How can a helical minibinder cover a surface where greasy side chains lie among charged ones? Burying nonpolar groups favors binding, but a charge stripped of water needs a partner in return. That is the problem posed by this largely helical site on a DUF1016 family protein from Parabacteroides. Every structure and binding outcome here is computed, not measured.

Target sequence: MNMKRREDLLRDILFLIEKSQRKGSRRLNADKNILYWEIGRLIKQDLYSKETTLHRIDTFKYLSRELVERYGKEFEVRHLLQMELFCVYFPELEIVSDLSKKLTWTHFLKLFLIDNKLHRDDYAKACKEEGWSSSVLHGKIMKLII

Starting binder, 82 residues: MEIDDELEDIDFIFFVKFLRRELKRAKEDFRKKRKRGDEEDPDEPSRTGKQVKRLRRELISFLSDFSPDSPDWMSRVERIIE

Backbone model:
């Protein structure tokens, strides 16, 4: 409705980032994963509410410009796209939180290669239970999709 | 320890999946607006194919900003989107 919708989205994302930075000296992989998931959720909700696809592209460009200026290349467009897909492929925060006890961001990036949801969930669970490194996970995924 | 070439190839596949999903969603959105109420809007002709083609170009341009210096990247993206 008004032009400040993107500014409201940016403000909400900035709040998440600042809250995460104030959490203290313990910067666990889980905290990073949760932050990225929450950013992705906000972006996904905004994209679903919009009627034009070009606006969706412009939103990613806008957010990346503002966030890169403040926090660096961690928030380049490609990473924001990955955060949005994270929320699409793993829509339940409880599951992400549980997986994040063992899985890093790199693990999730590799899991995104698996199109079949059941296979993706099975590999994520096995990765956590067996303690696979991201390199081991990569090798197993390549056997699955090739 | 460092991000390797395999992660960048995976990022390419990921971007292609994102692009396909957005194009599919855009086609559905354009079709729904045309069927539901686009007949009321004379300033917005319902040319779904033209709008999708424009979006495809924008998304391909978007992805090219993140590819390494590889002409093969753009050819691969265009074939997959086709």
């Amino acid at each position: 409705m008004n032009m400040k919708r993107r500014e409201d989205l940016l403000r909400d994302i900035l709040f998440l980032i600042e809250k995460s930075q104030r959490k203290g000296s313990r910067r666990l992989n889980a905290d990073k994963n949760i932050l990225y998931w929450e950013i992705g959720r906000l972006i996904k909700q905004d994209l679903y509410s919009k009627e034009t696809t070009l606006h969706r592209i412009d939103t990613f460009k806008y957010l990346s410009r503002e966030l890169v200026e403040r926090y660096g290349k961690e928030f380049e467009v490609r990473h924001l796209l990955q955060m949005e897909l994270f929320c699409v492929y793993f829509p339940e925060l409880e599951i992400v939180s549980d997986l994040s006890k063992k899985l890093t961001w790199t693990h999730f990036l590799k899991l995104f290669l698996i199109d079949n949801k059941l296979h993706r969930d099975d590999y994520a669970k096995a990765c956590k239970e067996e303690g696979w490194s991201s390199s081991v996970l990569h090798g197993k995924i390549m056997k699955l999709i090739i | 320890m460092e991000i390797d070439d395999e992660l960048e190839d995976i990022d390419f596949i990921f971007f292609v999946k994102f692009l396909r999903r957005e194009l599919k969603r855009a086609k559905e959105d354009f079709r729904k607006k045309r069927k539901r109420g686009d007949e009321e809007d004379p300033d917005e002709p319902s040319r779904t194919g033209k709008q999708v083609k424009r979006l495809r170009r924008e998304l391909i341009s978007f992805l090219s900003d993140f590819s390494p210096d590889s002409p093969d990247w753009m050819s691969r993206v265009e074939r997959i989107i086709e």

Each round alters the incumbent, the best design so far, beginning with a binder that has no reliable pose on the target. Changed positions up to 33 lie in the binder's first helix, and those from 54 onward in its second.

## Round 1

What does F18V/F66W do? The variant is predicted to bind more weakly. One phenylalanine shrinks and another gives way to a larger ring, but neither design docks convincingly, so contacts offer no explanation.

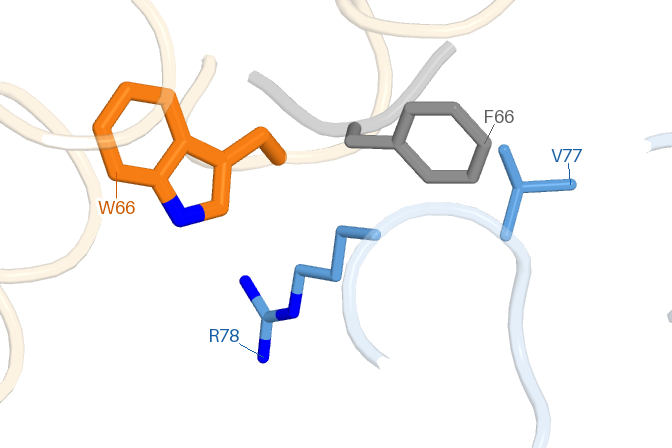
F66W near target V77 and R78, with the old side chain gray, the new one orange and target residues blue. Only one of the repeated predictions is pictured each time, with dashes for its possible hydrogen bonds; the description keeps to bonds found in a majority of the models.

## Round 2

How does E6Q/R25D fare? It is predicted to be deleterious. The first helix has one charge removed and another reversed, with no dependable pose to show which matters.

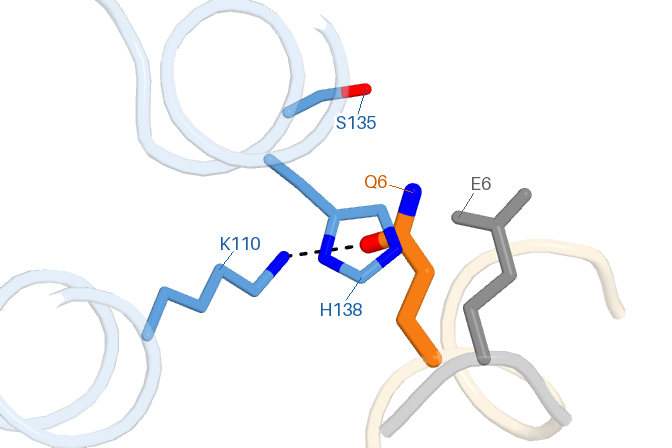
E6Q near target K110, S135 and H138.

## Round 3

What follows from E6L/K17R/F18L? This is expected to be a weaker binder. Its placement is again too uncertain to interpret, and the starting design remains the incumbent.

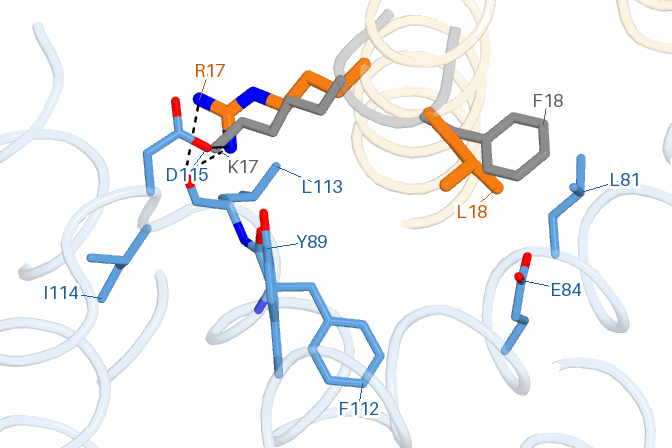
K17R/F18L with target L81, Y89, F112 and D115.

## Round 4

What comes of D29N/F66I? The modelled interface improves, and both changes are carried forward. A credible pose appears, with binder I66 against target V77 and binder N29 grazing target E51. A branched aliphatic group may suit that nonpolar spot, and removing an acid may ease repulsion near the glutamate, but neither effect is isolated.

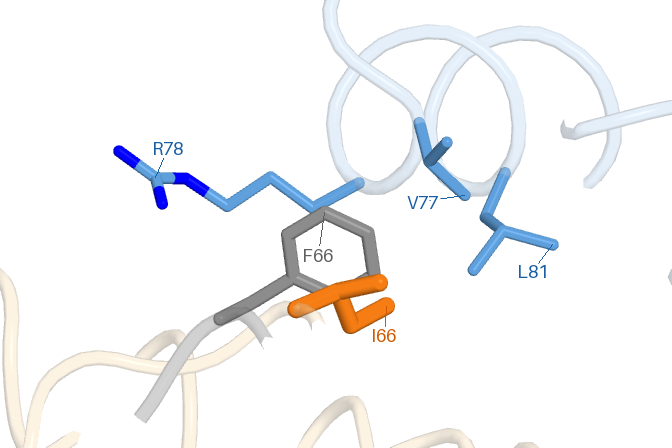
F66I beside target V77, R78 and L81.

## Round 5

How does D5V/I10F/F18L compare? It is predicted to be severely damaging, and the pose becomes uncertain. In the incumbent, binder I10 rests on target L109 and K110, binder F18 rests on target L81, and binder D5 has no lasting partner. Reshaping the packed side chains plausibly spoils their fit.

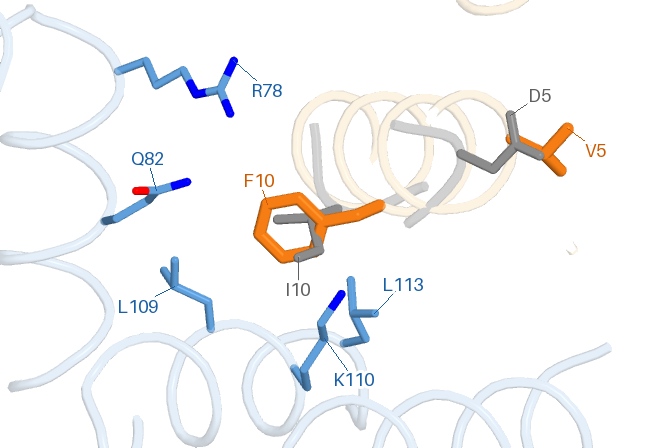
D5V/I10F with target L109, K110 and L113.

## Round 6

What is the effect of R25F/K33L? The variant is predicted to bind more tightly and becomes the incumbent. Binder R25 hydrogen-bonds to the backbone of target L47 but sits near the like charge of target R56. Phenylalanine packs against that arginine instead, probably relieving repulsion. Binder position 33 makes no steady contact either way.

Elsewhere, binder I10 and F14 gain target L113, and binder K17 bonds to the backbone of target F112, while some packing on target R78, L85 and K110 is lost.

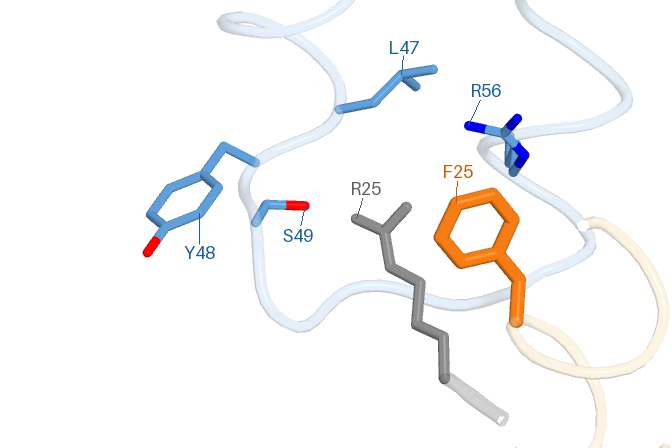
R25F beside target L47 and R56.

## Round 7

Where does E6H/N29Y/D65E lead? The modelled interface deteriorates sharply, and the pose shifts. Binder position 6 loses a salt bridge to target K110 and a hydrogen bond to S135, keeping only target H138. Binder N29 hydrogen-bonds to target T53, backbone included, whereas the bulkier tyrosine merely brushes target E51, a plausible source of harm. Either acid at binder position 65 pairs with target K61.

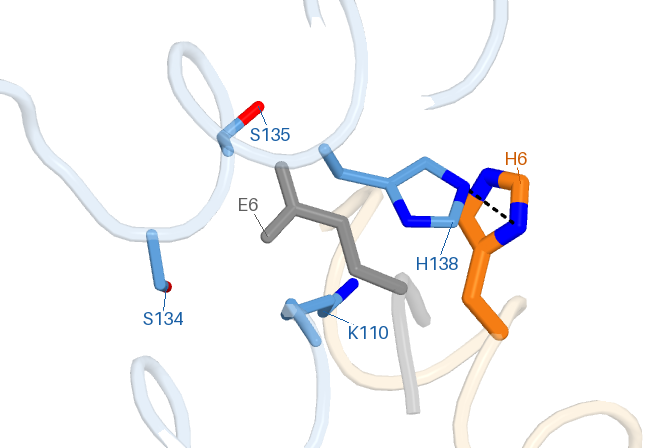
E6H with target K110, S135 and H138.

## Round 8

What happens with E6H/F25E? The pair is predicted to be deleterious. Histidine again retains only target H138, and binder E25 scarcely reaches target R56 despite their opposite charges. The pose shifts, and losing the ring's packing may be part of the cost.

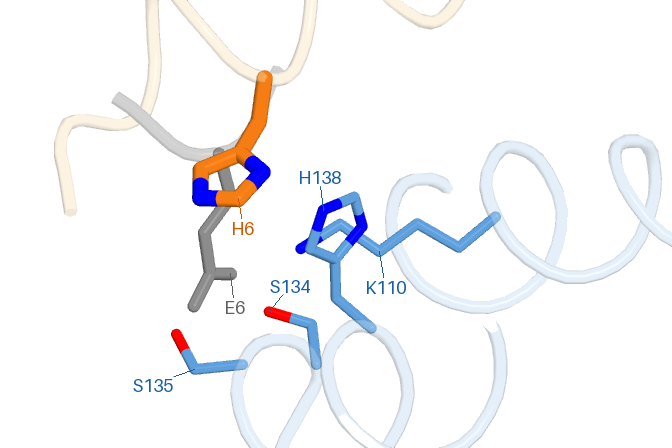
E6H near target K110, S134, S135 and H138.

## Round 9

What does E6D/K17Q bring? The variant is expected to be a weaker binder. In a shifted pose, the shorter binder D6 finds no steady partner. Binder K17 bridges to target D115 and hydrogen-bonds to target Y89 and the F112 backbone. Glutamine trades these for a bond to the backbone of target L113, suggesting that lysine's charge and reach are useful.

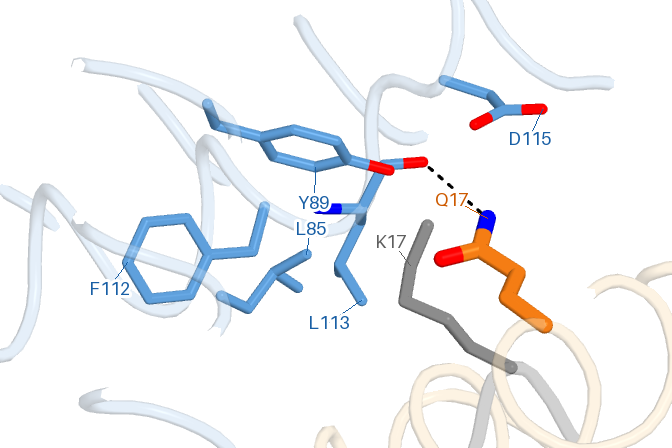
K17Q among target Y89, F112, L113 and D115.

## Round 10

How does E6H/R54Y/I66V turn out? It is predicted to bind far more weakly, with no trustworthy pose. In the incumbent, binder R54 lies against target L54, and binder I66 against target V77, R78 and L81. Valine may underfill that patch, though the three changes cannot be separated.

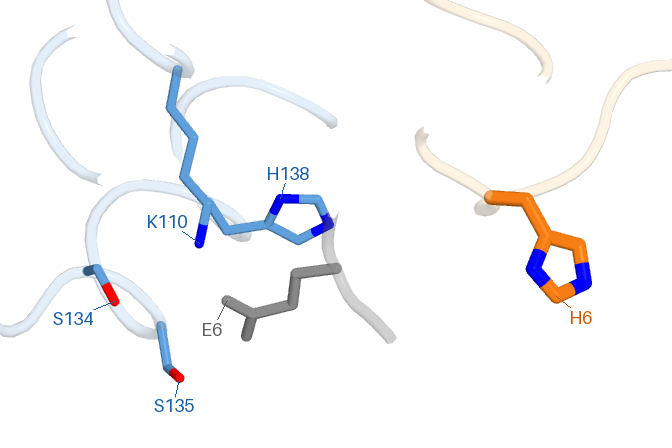
E6H near target K110, S135 and H138, with the variant laid onto the earlier design's pose.

## Round 11

What results from F12E/F30V? The pair is predicted to be advantageous and is kept. Neither position steadily touches the target, and some packing elsewhere is lost, so contacts do not explain the gain. Having fewer exposed aromatic rings may suit the binder itself.

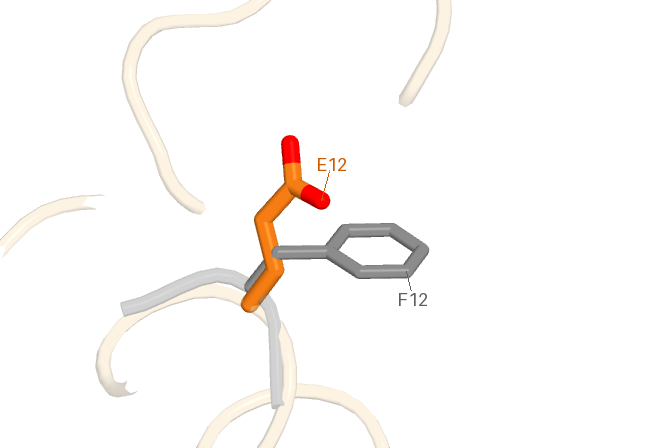
F12E, with no target residue close enough to draw.

## Round 12

How does the design respond to F14L/F18L/E22D? The modelled interface deteriorates greatly, leaving no reliable pose. In the incumbent, binder F14 nestles among target Q82, L109, F112 and L113, binder F18 covers target L81 and Q82, and binder E22 forms a salt bridge with target R56. All three replacements are smaller and may fall short of these partners.

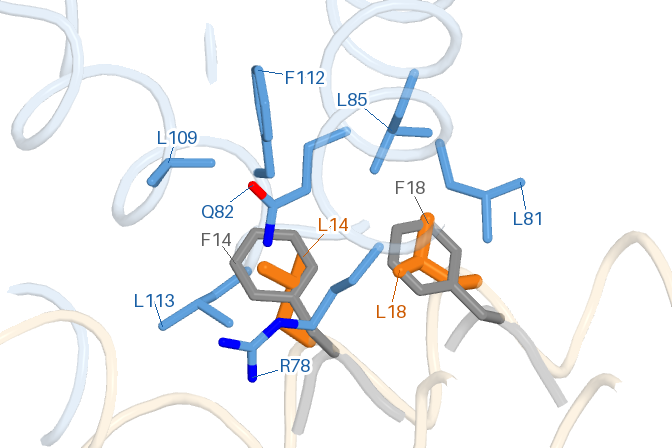
F14L/F18L with target L81, Q82, L109, F112 and L113.

## Round 13

What about E22H/E58Q? It is predicted to be strongly deleterious, and the binder can no longer be placed with confidence. Both changes remove an acid: binder E22 pairs with target R56, while binder E58 leans on target L54. The lost salt bridge is a reasonable but unproven cause.

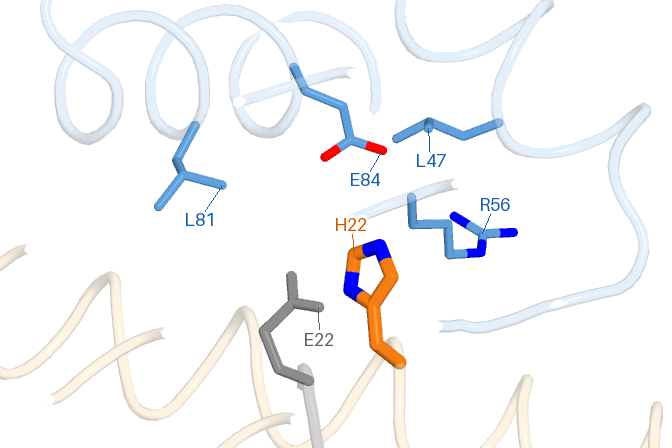
E22H near target R56, L81 and E84.

## Round 14

What does E6H/R54Q yield? It is predicted to be neutral, and the incumbent stays. Binder Q54 packs against target L54 as arginine does. Binder H6 holds none of glutamate's contacts, which suggests that they are dispensable and that earlier losses involving E6H owe more to the accompanying changes.

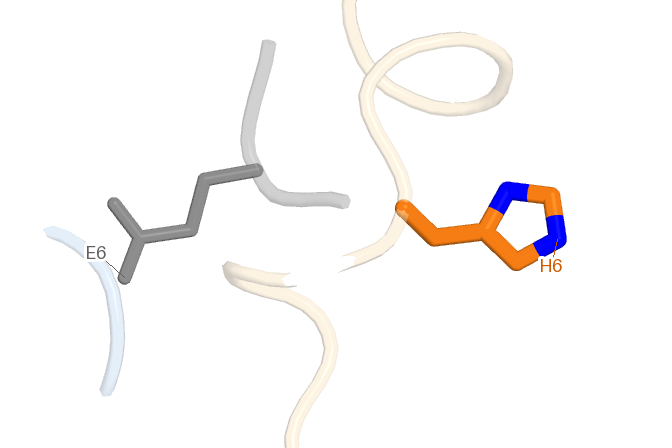
E6H, with the old binder laid onto the new pose and no target residue near enough to draw.

## Round 15

How does E6N/F25L perform? It is predicted to be tolerated, roughly matching the incumbent without replacing it. Binder position 6 again lets go of the target, while binder D65 gains a salt bridge to target K61. Leucine still packs against target R56, so nonpolar bulk may matter more there than aromaticity.

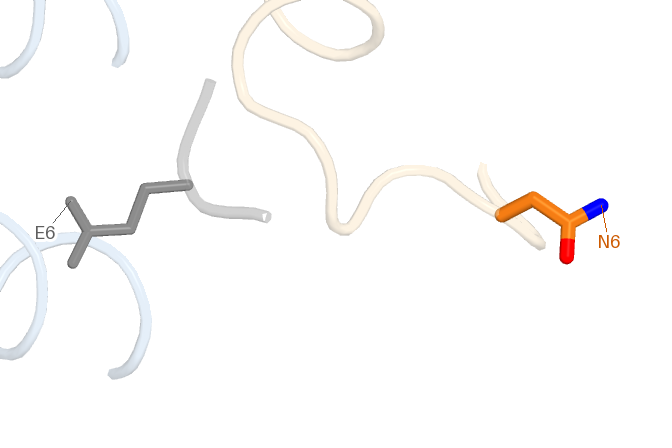
E6N, with the old binder placed on the new pose and no target residue within drawing range.

## Round 16

What is the outcome of E22I/N29E? The variant is predicted to bind more weakly. Binder E29 preserves asparagine's hydrogen bonds to target T53. Binder I22 packs against target T53 and I57 but gives up the salt bridge to target R56, which seems the likelier cost. Binder R21 also slips off target L85.

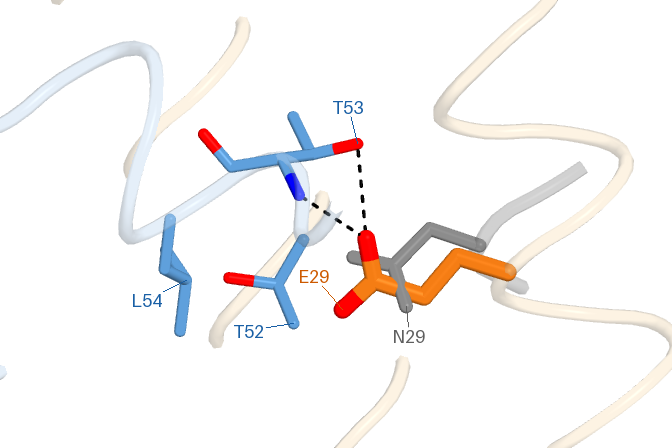
N29E beside target T52, T53 and L54.

## Round 17

Where does F14Y/K32R/L55I take the design? It is expected to be a stronger binder and becomes the incumbent. Binder Y14 keeps the ring's packing and adds a hydrogen bond to the backbone of target L109. Binder R32 bonds to the backbone of target E51, where lysine has no steady contact, and binder I55 extends its packing from target T53 to L54 as well. Each could contribute.

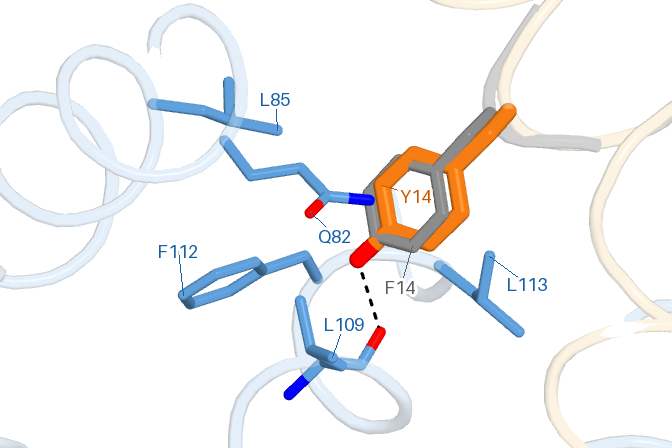
F14Y among target Q82, L109, F112 and L113.

## Round 18

What does I13M/A26V do? It is predicted to be highly damaging, and no convincing pose remains. In the incumbent, binder I13 fits against target L113 and M142, and binder A26 against target T53. Valine may crowd a close approach, or flexible methionine may fit less well than isoleucine.

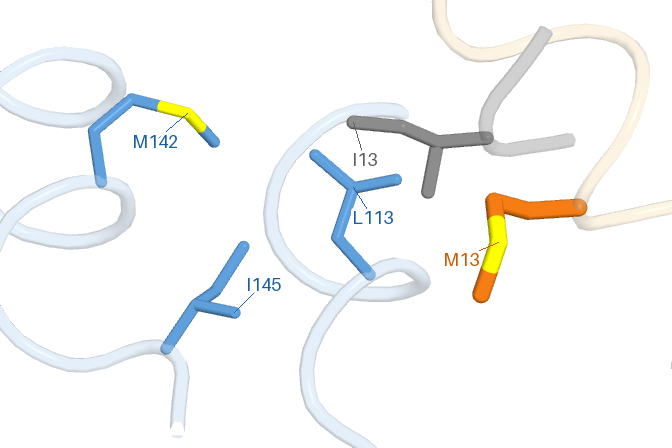
I13M near target L113, M142 and I145.

## What the predictions favor

The best design comes from round 17 and is predicted to bind far more tightly than the start, with a confidently modelled interface. It carries F12E/F14Y/R25F/D29N/F30V/K32R/K33L/L55I/F66I.

Final sequence: MEIDDELEDIDEIYFVKFLRRELKFAKENVRRLRKRGDEEDPDEPSRTGKQVKRIRRELISFLSDISPDSPDWMSRVERIIE

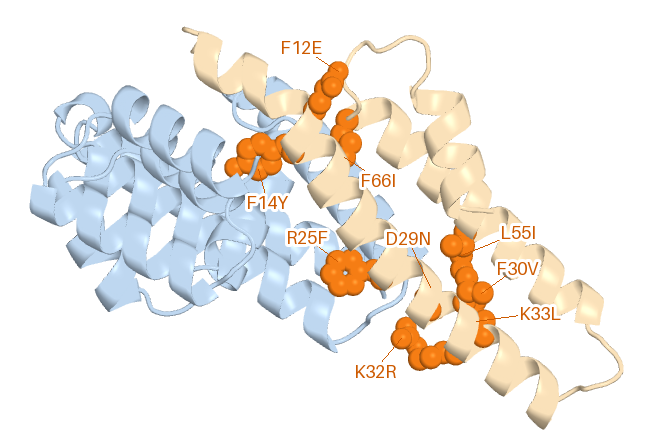
The final complex, with the target pale blue, the binder pale orange and side chains that differ from the start as orange spheres.

The predictions favor a first helix with isoleucines at 10 and 13 against target L113, tyrosine at 14 by target L109 and F112, and phenylalanine at 18 on target L81. On the second helix, binder I55 covers target T53 and L54, while binder F62 and I66 cover the nonpolar patch around target V77.

Around this core, they favor matched polar groups: binder K17 with target D115, binder E22 with target R56, and hydrogen bonds from binder N29 and R32 to target T53 and E51. Binder position 25 suits phenylalanine or leucine, while position 6 can forgo its salt bridge.

Because changes always come in groups, the cautions are inferences. The predictions argue against shrinking binder residues 14, 18 or 66, removing the charges at 17 or 22, placing a charge at 25, or adding bulk at 10 or 26 or a ring at 29.